An arginine on a helix, with a histidine beside it, marks this site on SdhE, an FAD assembly factor from Burkholderiales. The binder is a nanobody, numbered sequentially along its chain rather than by an antibody scheme.

Target: MTPPAAPSALPPQGGAPSGPAEPDPRRLLGSTDLSRLKWRCRRGLLENDLFIERFFQRHEASLTNRHADGMAVLMDLADNDLLDLLLCRREPEGELHRPEVIEVLGMLRARPPASAPAAP

Starting design: QVQLQESGGGLVQAGGSLRLSCAASGSISSLNVMGWYRQAPGKQRELVAVITSDGTNYADSVKGRFTISRDNAKNTVYLQMDSLRPEDTAVYYCNAHNGGPYYEEYWGQGTQVTVSS

A model of the two together, with the target as the first chain:
């Protein structure tokens, strides 16, 4: 078994950075990229917008490039296709069966735990 | 059930330093997003810094002056605040939440930081 890749596989930059390295999928989004993502996600059907608003309210400070990639895939869907996924009427298949899509879809679907203690 | 307790606030002269601590008690293994927010009188609460296993992020107004860190053995998050300015005066709140499908979020009670000129 090969050990997990702990060291960076990206080529090192010698001196001043120039030319893009592949974006680190785990890097947190900066404010410009976050604003662009939020603008792209303002779409269509009111029900979709309520899920998306909650997602950003909860997670915007900790979103990464990988989250943005997964969201971009979902936001390319037609409104009714996206809603079916959000309501758990369908599961991601084919082109949607990607780890980054599955991750953000779970965050969008995020529901209270089924076994949460009853309120007093 | 998680409780967050801030400490380390106080009065300090401009240019000075403070270190805030946020001790978490209870079951915190799923709380993978921790951070600091602040609220000045009459202003909305704003992000100061966040730390995850993926890295850290800072508000532009504090970059280079503030450093967030986490000690997992002590379940504690720190905010080192250097080169303090009067504009940093606010109540500072610790925040922790998970990023998963079962969202849970916790806030501390806040600690006052006052930077005098």
């Amino acid at each position: 078994m090969t050990p997990p890749a702990a060291p960076s596989a990206l080529p090192p930059q010698g001196g001043a950075p120039s030319g893009p390295a592949e974006p680190d999928p785990r890097r947190l989004l900066g404010s410009t990229d976050l604003s662009r993502l939020k603008w792209r996600c303002r779409r269509g059907l009111l029900e979709n917008d309520l899920f998306i608003e909650r997602f950003f309210q909860r997670h915007e400070a900790s979103l990464t490039n990988r989250h943005a990639d997964g969201m971009a895939v979902l936001m390319d869907l037609a409104d009714n296709d996206l809603l079916d996924l959000l309501l758990c009427r369908r599961e991601p298949e084919g082109e949607l069966h990607r780890p980054e899509v599955i991750e953000v879809l779970g965050m969008l679907r995020a529901r209270p735990p089924a076994s949460a203690p009853a309120a007093p | 059930q998680v409780q967050l307790q801030e400490s380390g606030g106080g009065l300090v002269q401009a240019g000075g330093s403070l270190r805030l601590s946020c001790a978490a008690s209870g079951s915190i293994s799923s709380l993978n997003v921790m951070g600091w927010y602040r609220q000045a009188p009459g202003k909305q609460r704003e992000l100061v810094a966040v730390i995850t296993s993926d890295g850290t992020n800072y508000a532009d107004s504090v970059k280079g002056r503030f450093t967030i860190s986490r000690d997992n053995a002590k379940n504690t998050v720190y905010l080192q605040m250097d080169s303090l300015r009067p504009e940093d005066t606010a109540v500072y709140y610790c925040n922790a939440h998970n990023g998963g499908p079962y969202y849970e979020e916790y806030w501390g009670q806040g600690t006052q930081v006052t930077v005098s000129s």

Every structure and outcome here is a computed prediction, plausible but untested by experiment.

At the start, the binder's CDR3 lies against that pair, target Arg58 and His59, while CDR2 reaches the target loop from Arg26 to Leu29. Each step edits the running best, initially the starting design, and is compared with it.

## Step 1: G99L

Q: What does G99L do in CDR3?

A: The variant is predicted to bind far more weakly. Binder Gly99 only grazes target His59 and Met107. With leucine there is no reliable pose, so the contacts cannot show why.

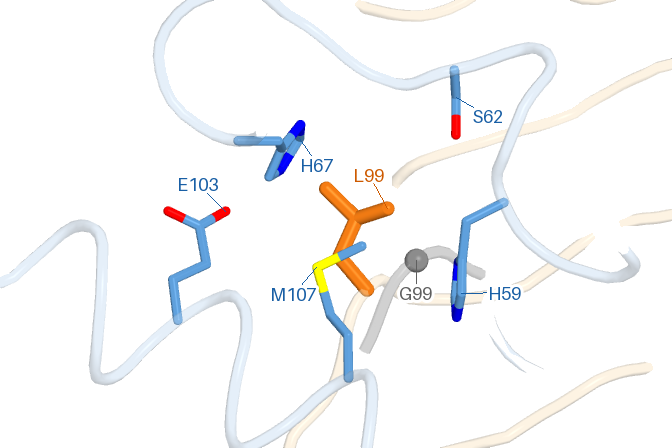
G99L near target His59, Ser62 and Met107, with the old side chain gray, the new one orange and target residues blue. These views use one predicted model apiece and draw its polar contacts as dashes; the discussion ignores those that don't recur across predictions.

## Step 2: D54K

Q: How does D54K fare in CDR2?

A: It ranks far worse. Binder Asp54 rests against target Arg26, whereas the lysine variant has no dependable placement. Bringing a positive charge near an arginine may cause repulsion.

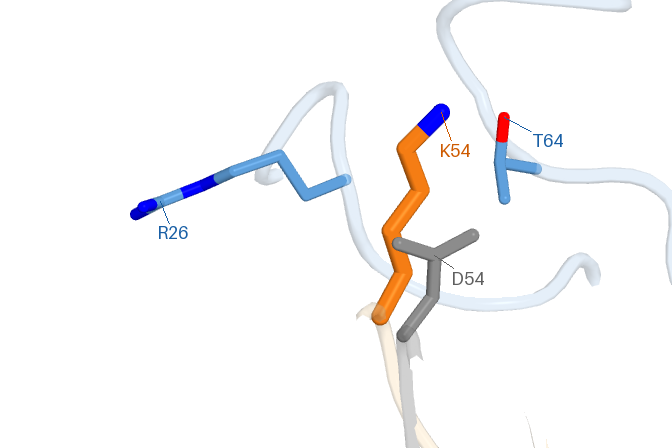
D54K with target Arg26 and Thr64.

## Step 3: T52H

Q: What follows from T52H in CDR2?

A: A much weaker binder is expected. Binder Thr52 lightly touches target Leu28 and Ser62, and histidine leaves the pose uncertain. Its ring may be too bulky for that space.

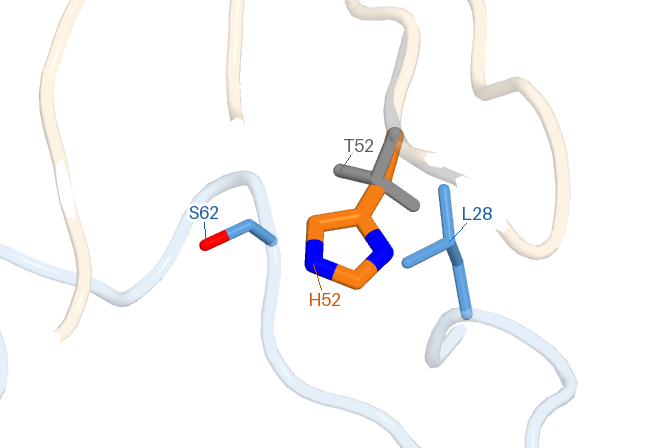
T52H, laid onto the earlier pose, with target Leu28 and Ser62.

## Step 4: G99T

Q: What is the effect of G99T in CDR3?

A: It gives a poorer predicted binder, though the drop is smaller than with leucine. Glycine's faint contact with target His59 and Met107 again gives way to an unresolved pose.

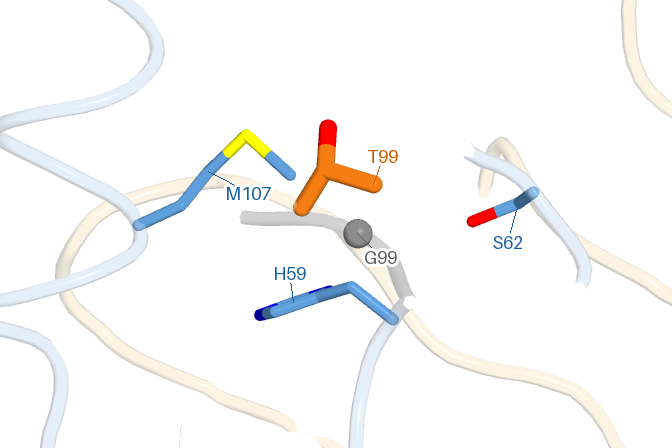
G99T with target His59, Ser62 and Met107.

## Step 5: N57Y

Q: How does N57Y fare in CDR2?

A: It is predicted to be very harmful. Binder Asn57 sits against target Leu28 and hydrogen-bonds to the backbone of Leu29. Tyrosine, which yields no trustworthy pose, probably cannot reproduce the small amide's fit.

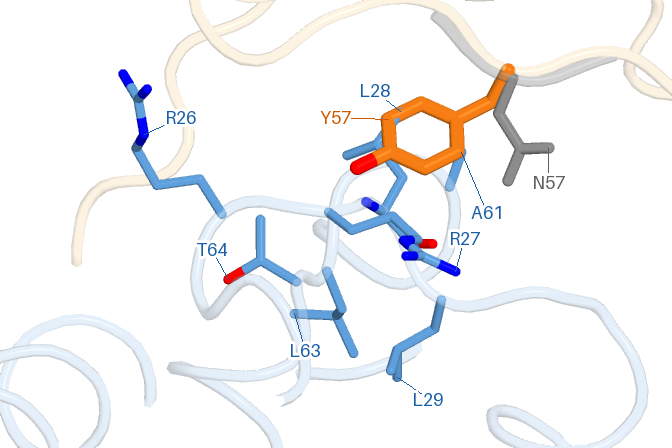
N57Y, laid onto the earlier pose, with target Leu28, Leu29 and Ala61.

## Step 6: L31I, G99Y and Y103W

Q: What happens when L31I in CDR1 joins G99Y and Y103W in CDR3?

A: The variant ranks better and becomes the running best, with all three edits carried forward. Binder position 31 makes no lasting contact before or after. Tyr99 settles against target Met107, which glycine only brushed. Trp103 keeps tyrosine's packing on target Arg58 and His59 and adds a hydrogen bond between its backbone and that of Arg111.

Broad rings plausibly suit these side chains, but no single edit can be credited. Still, size alone seems unlikely to explain the earlier losses at position 99.

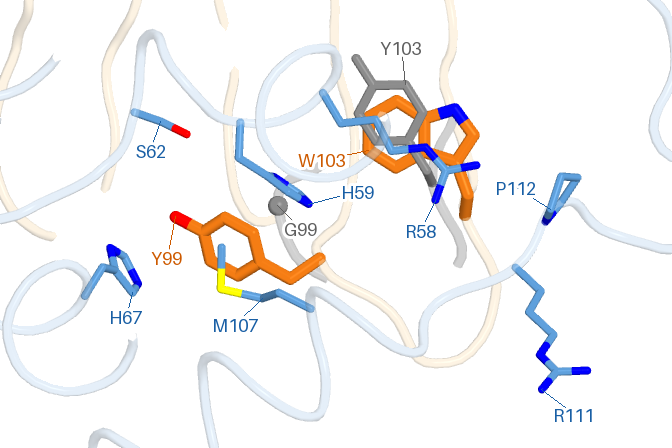
Y103W and G99Y with target Arg58, His59, Met107 and Arg111.

## Step 7: P101I

Q: What does P101I do in CDR3?

A: Predicted binding weakens. In the running best, binder Pro101 skims target Arg109, Ala110 and Arg111, while isoleucine lies against Gly106. That contact may not repay the loss of proline's rigidity.

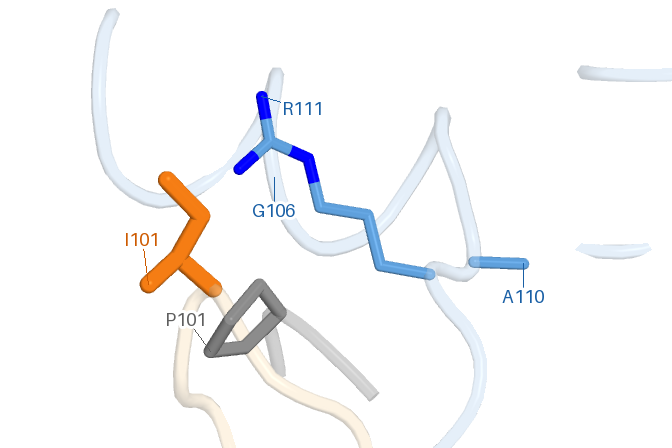
P101I with target Gly106, Ala110 and Arg111.

## Step 8: N57Y

Q: How does N57Y fare with the edited CDR3?

A: It again ranks far worse. Binder Asn57 here touches target Leu28 and hydrogen-bonds to the backbones of Leu29 and Ala61, while tyrosine gives no reliable pose. The repeat suggests that this spot needs a compact polar group.

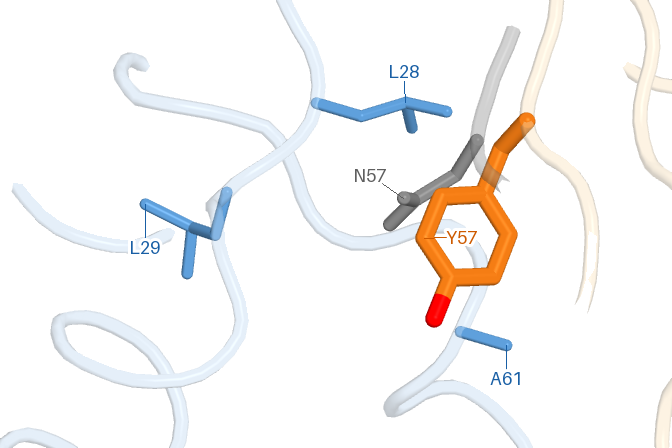
N57Y with target Leu28, Leu29 and Ala61.

## Step 9: P101L

Q: What follows from P101L in CDR3?

A: The variant is expected to be a weaker binder. Leucine presses against target Arg109, which proline only skims. As with isoleucine, added packing does not pay, hinting that proline matters for the loop's shape.

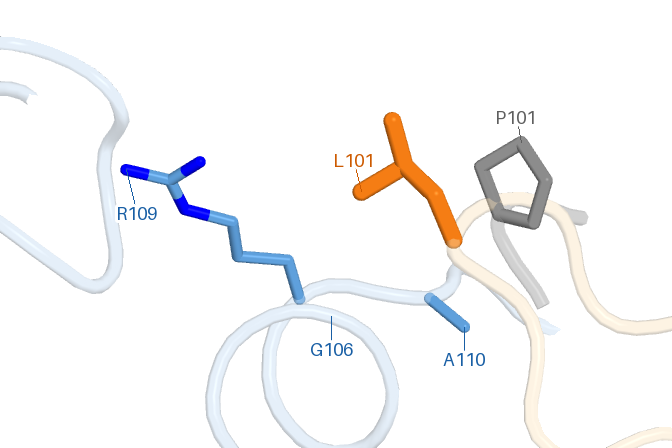
P101L with target Gly106, Arg109 and Ala110.

## Step 10: W103S

Q: What is the effect of W103S in CDR3?

A: The result is a far poorer predicted binder. Binder Trp103 covers target Arg58 and His59 and bonds to the Arg111 backbone. Serine, which leaves the pose undetermined, is probably too small to replace the ring's packing.

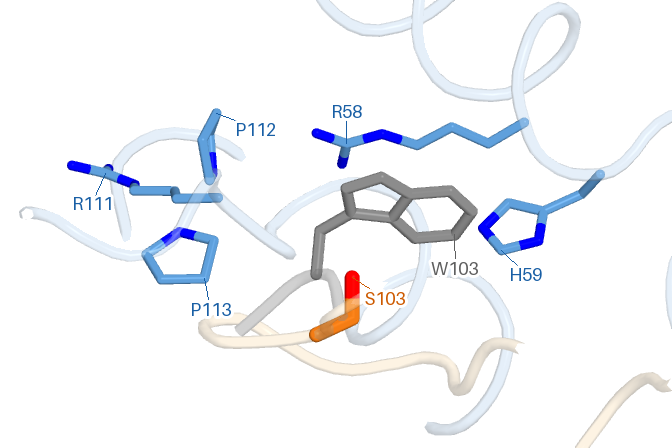
W103S, laid onto the earlier pose, with target Arg58, His59 and Arg111.

## Step 11: W103D

Q: How does W103D fare in CDR3?

A: It ranks about the same, and tryptophan stays. Binder Asp103 forms a salt bridge with target Arg58, hydrogen-bonds to His59, and nestles against His59, Met107 and Ala110. Its backbone pairs with target Gly106 instead of Arg111. Binder Tyr102 and Glu105 also gain packing on target Arg109 and Arg58, respectively. Charge pairing, which serine cannot offer, seems to compensate for the missing ring.

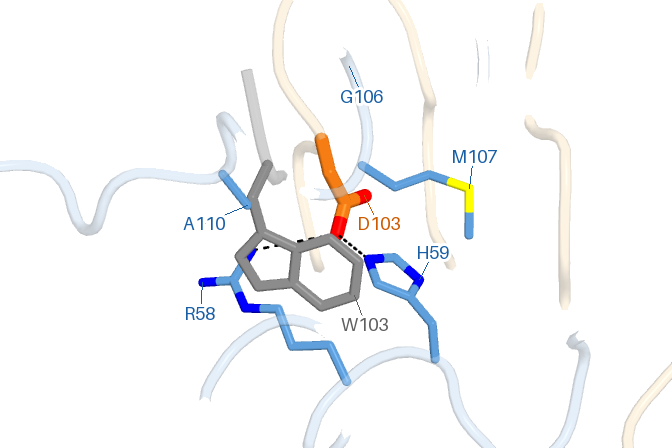
W103D, with the old binder laid onto the new pose, near target Arg58, His59 and Gly106.

## Step 12: G100M, Y102P and W103Y

Q: What happens when G100M, Y102P and W103Y are combined in CDR3?

A: Much weaker binding is predicted. Binder Gly100 and Tyr102 graze target Ala110 and Arg111, respectively, and Trp103 covers Arg58 and His59. The variant has no dependable pose. Proline might distort the loop, but the edits cannot be separated.

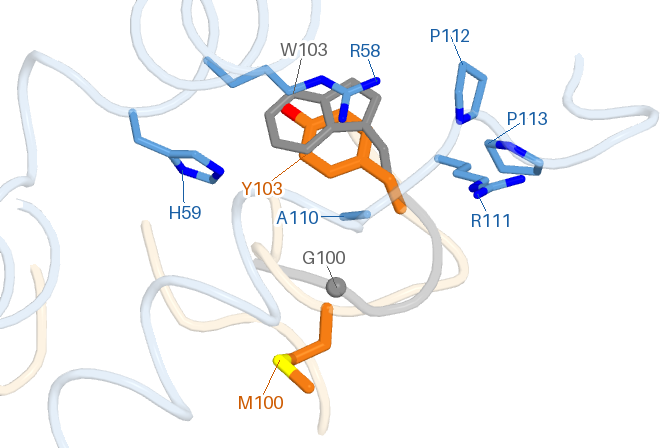
W103Y and G100M, laid onto the earlier pose, with target Arg58, His59 and Ala110.

## Step 13: G100L

Q: What does G100L do in CDR3?

A: It is predicted to be harmless but no help, so glycine stays. Glycine brushes target Ala110, whereas leucine meets target Ile102 in a shifted pose. Binder Tyr102 gains packing on target Arg109, and Trp103 gains packing on Met107 and a backbone hydrogen bond with Gly106. The rearranged interface appears merely equivalent.

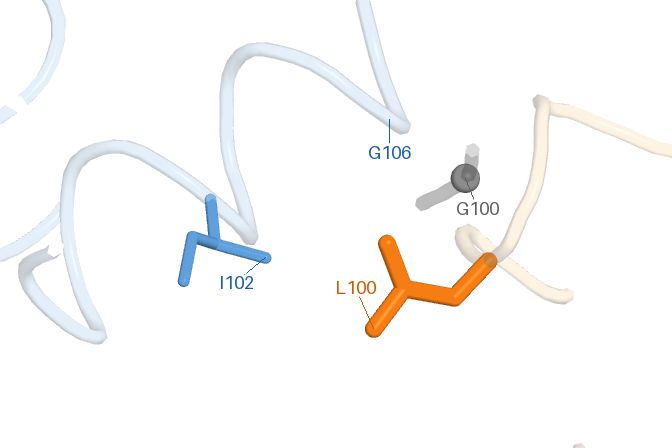
G100L, with the old binder laid onto the new pose, near target Ile102 and Gly106.

## Step 14: G100F

Q: What follows from G100F in CDR3?

A: It ranks worse. The pose shifts, and phenylalanine trades glycine's light touch on target Ala110 for one on Ile102. Binder Asp54 gains a salt bridge with target Arg66, while Tyr99 and Tyr102 meet target Gly106 and Arg109. Despite these gains, the rigid ring may fit less well than leucine.

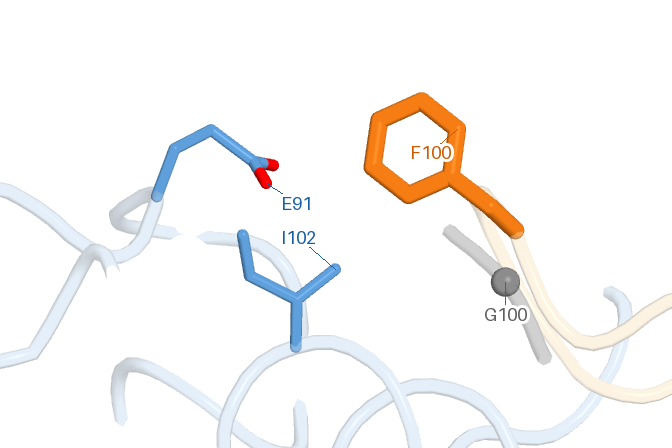
G100F, with the old binder laid onto the new pose, near target Glu91 and Ile102.

## Step 15: Y102E

Q: What is the effect of Y102E in CDR3?

A: The variant is predicted to bind more tightly and becomes the running best. Tyrosine hardly touches target Arg111, and glutamate has no persistent contact. Elsewhere, binder Tyr99 gains a backbone hydrogen bond to target His59, and Pro101 rests on Gly106. The benefit may be indirect, through loop seating or general attraction to nearby target arginines.

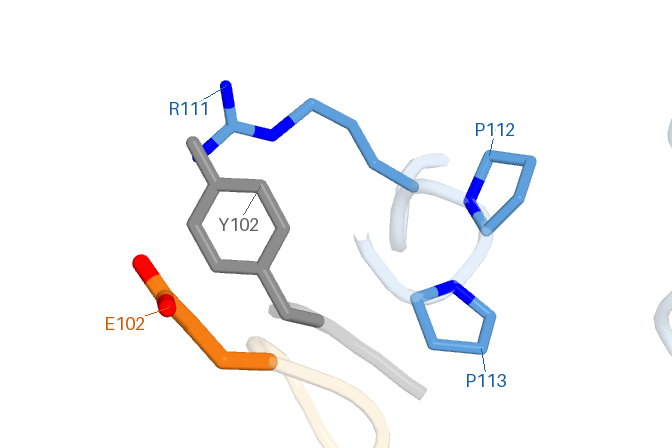
Y102E with target Arg111, Pro112 and Pro113.

## Step 16: D54G

Q: How does D54G fare in CDR2?

A: It gives a better predicted binder and is carried forward. Aspartate's packing on target Arg26 becomes glycine's light touch on Arg26, Arg27 and Leu28. Binder Thr52 now packs against target Leu28, although Tyr99 loses its bond to His59. Removing the side chain may let CDR2 sit closer, which would also fit the poor result with long, positive lysine.

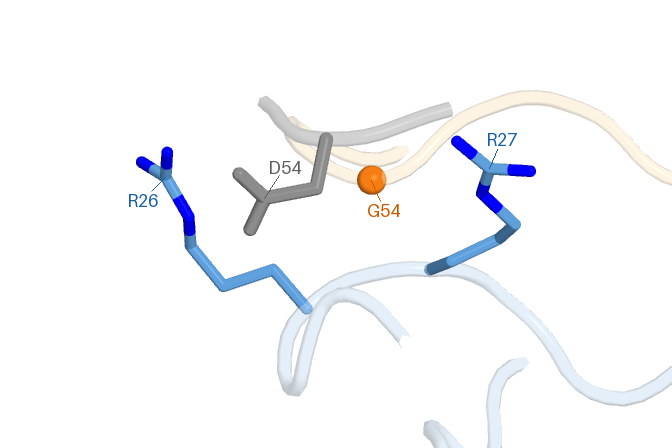
D54G with target Arg26 and Arg27.

## What this target wants

The overall best design carries L31I, D54G, G99Y, Y102E and Y103W. It ranks far better than the start, with a confidently predicted interface.

Final design: QVQLQESGGGLVQAGGSLRLSCAASGSISSINVMGWYRQAPGKQRELVAVITSGGTNYADSVKGRFTISRDNAKNTVYLQMDSLRPEDTAVYYCNAHNYGPEWEEYWGQGTQVTVSS

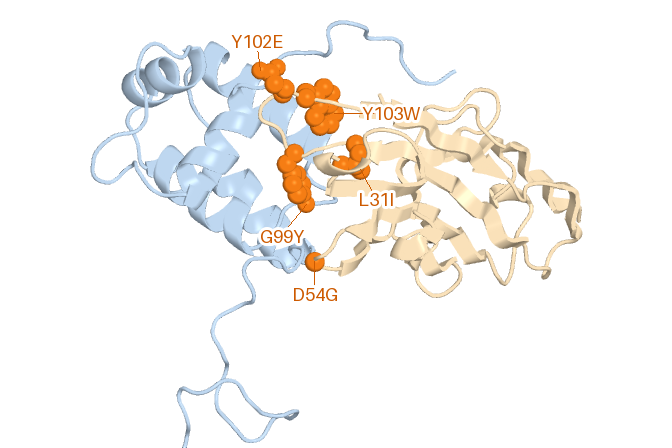
The final complex, with the target pale blue, the binder pale orange and side chains that differ from the start as orange spheres.

In CDR3, the predictions favor an aromatic ring at 103, where tryptophan finally covers target Arg58, His59 and Pro113, with aspartate a comparable alternative. Binder Tyr99, never tested alone, lies against target Ser62, His67 and Met107 and hydrogen-bonds to the Ser62 backbone. Proline is preferred at 101, against target Gly106, with glutamate at 102 and glycine or leucine at 100.

In CDR2, they favor compact residues: Thr52 and Asn57 against target Leu28, the asparagine bonding to the target's Ala61 backbone, and glycine at 54. Binder Val33, Leu47 and Val50 cover target Ala61 and Ser62, while framework Tyr93 and Trp107 meet target Pro120 and Ala119, though none of these was varied.

The predictions argue against bulk at binder positions 52 and 57, lysine at 54, leucine or threonine at 99, phenylalanine at 100, isoleucine or leucine at 101, and serine at 103.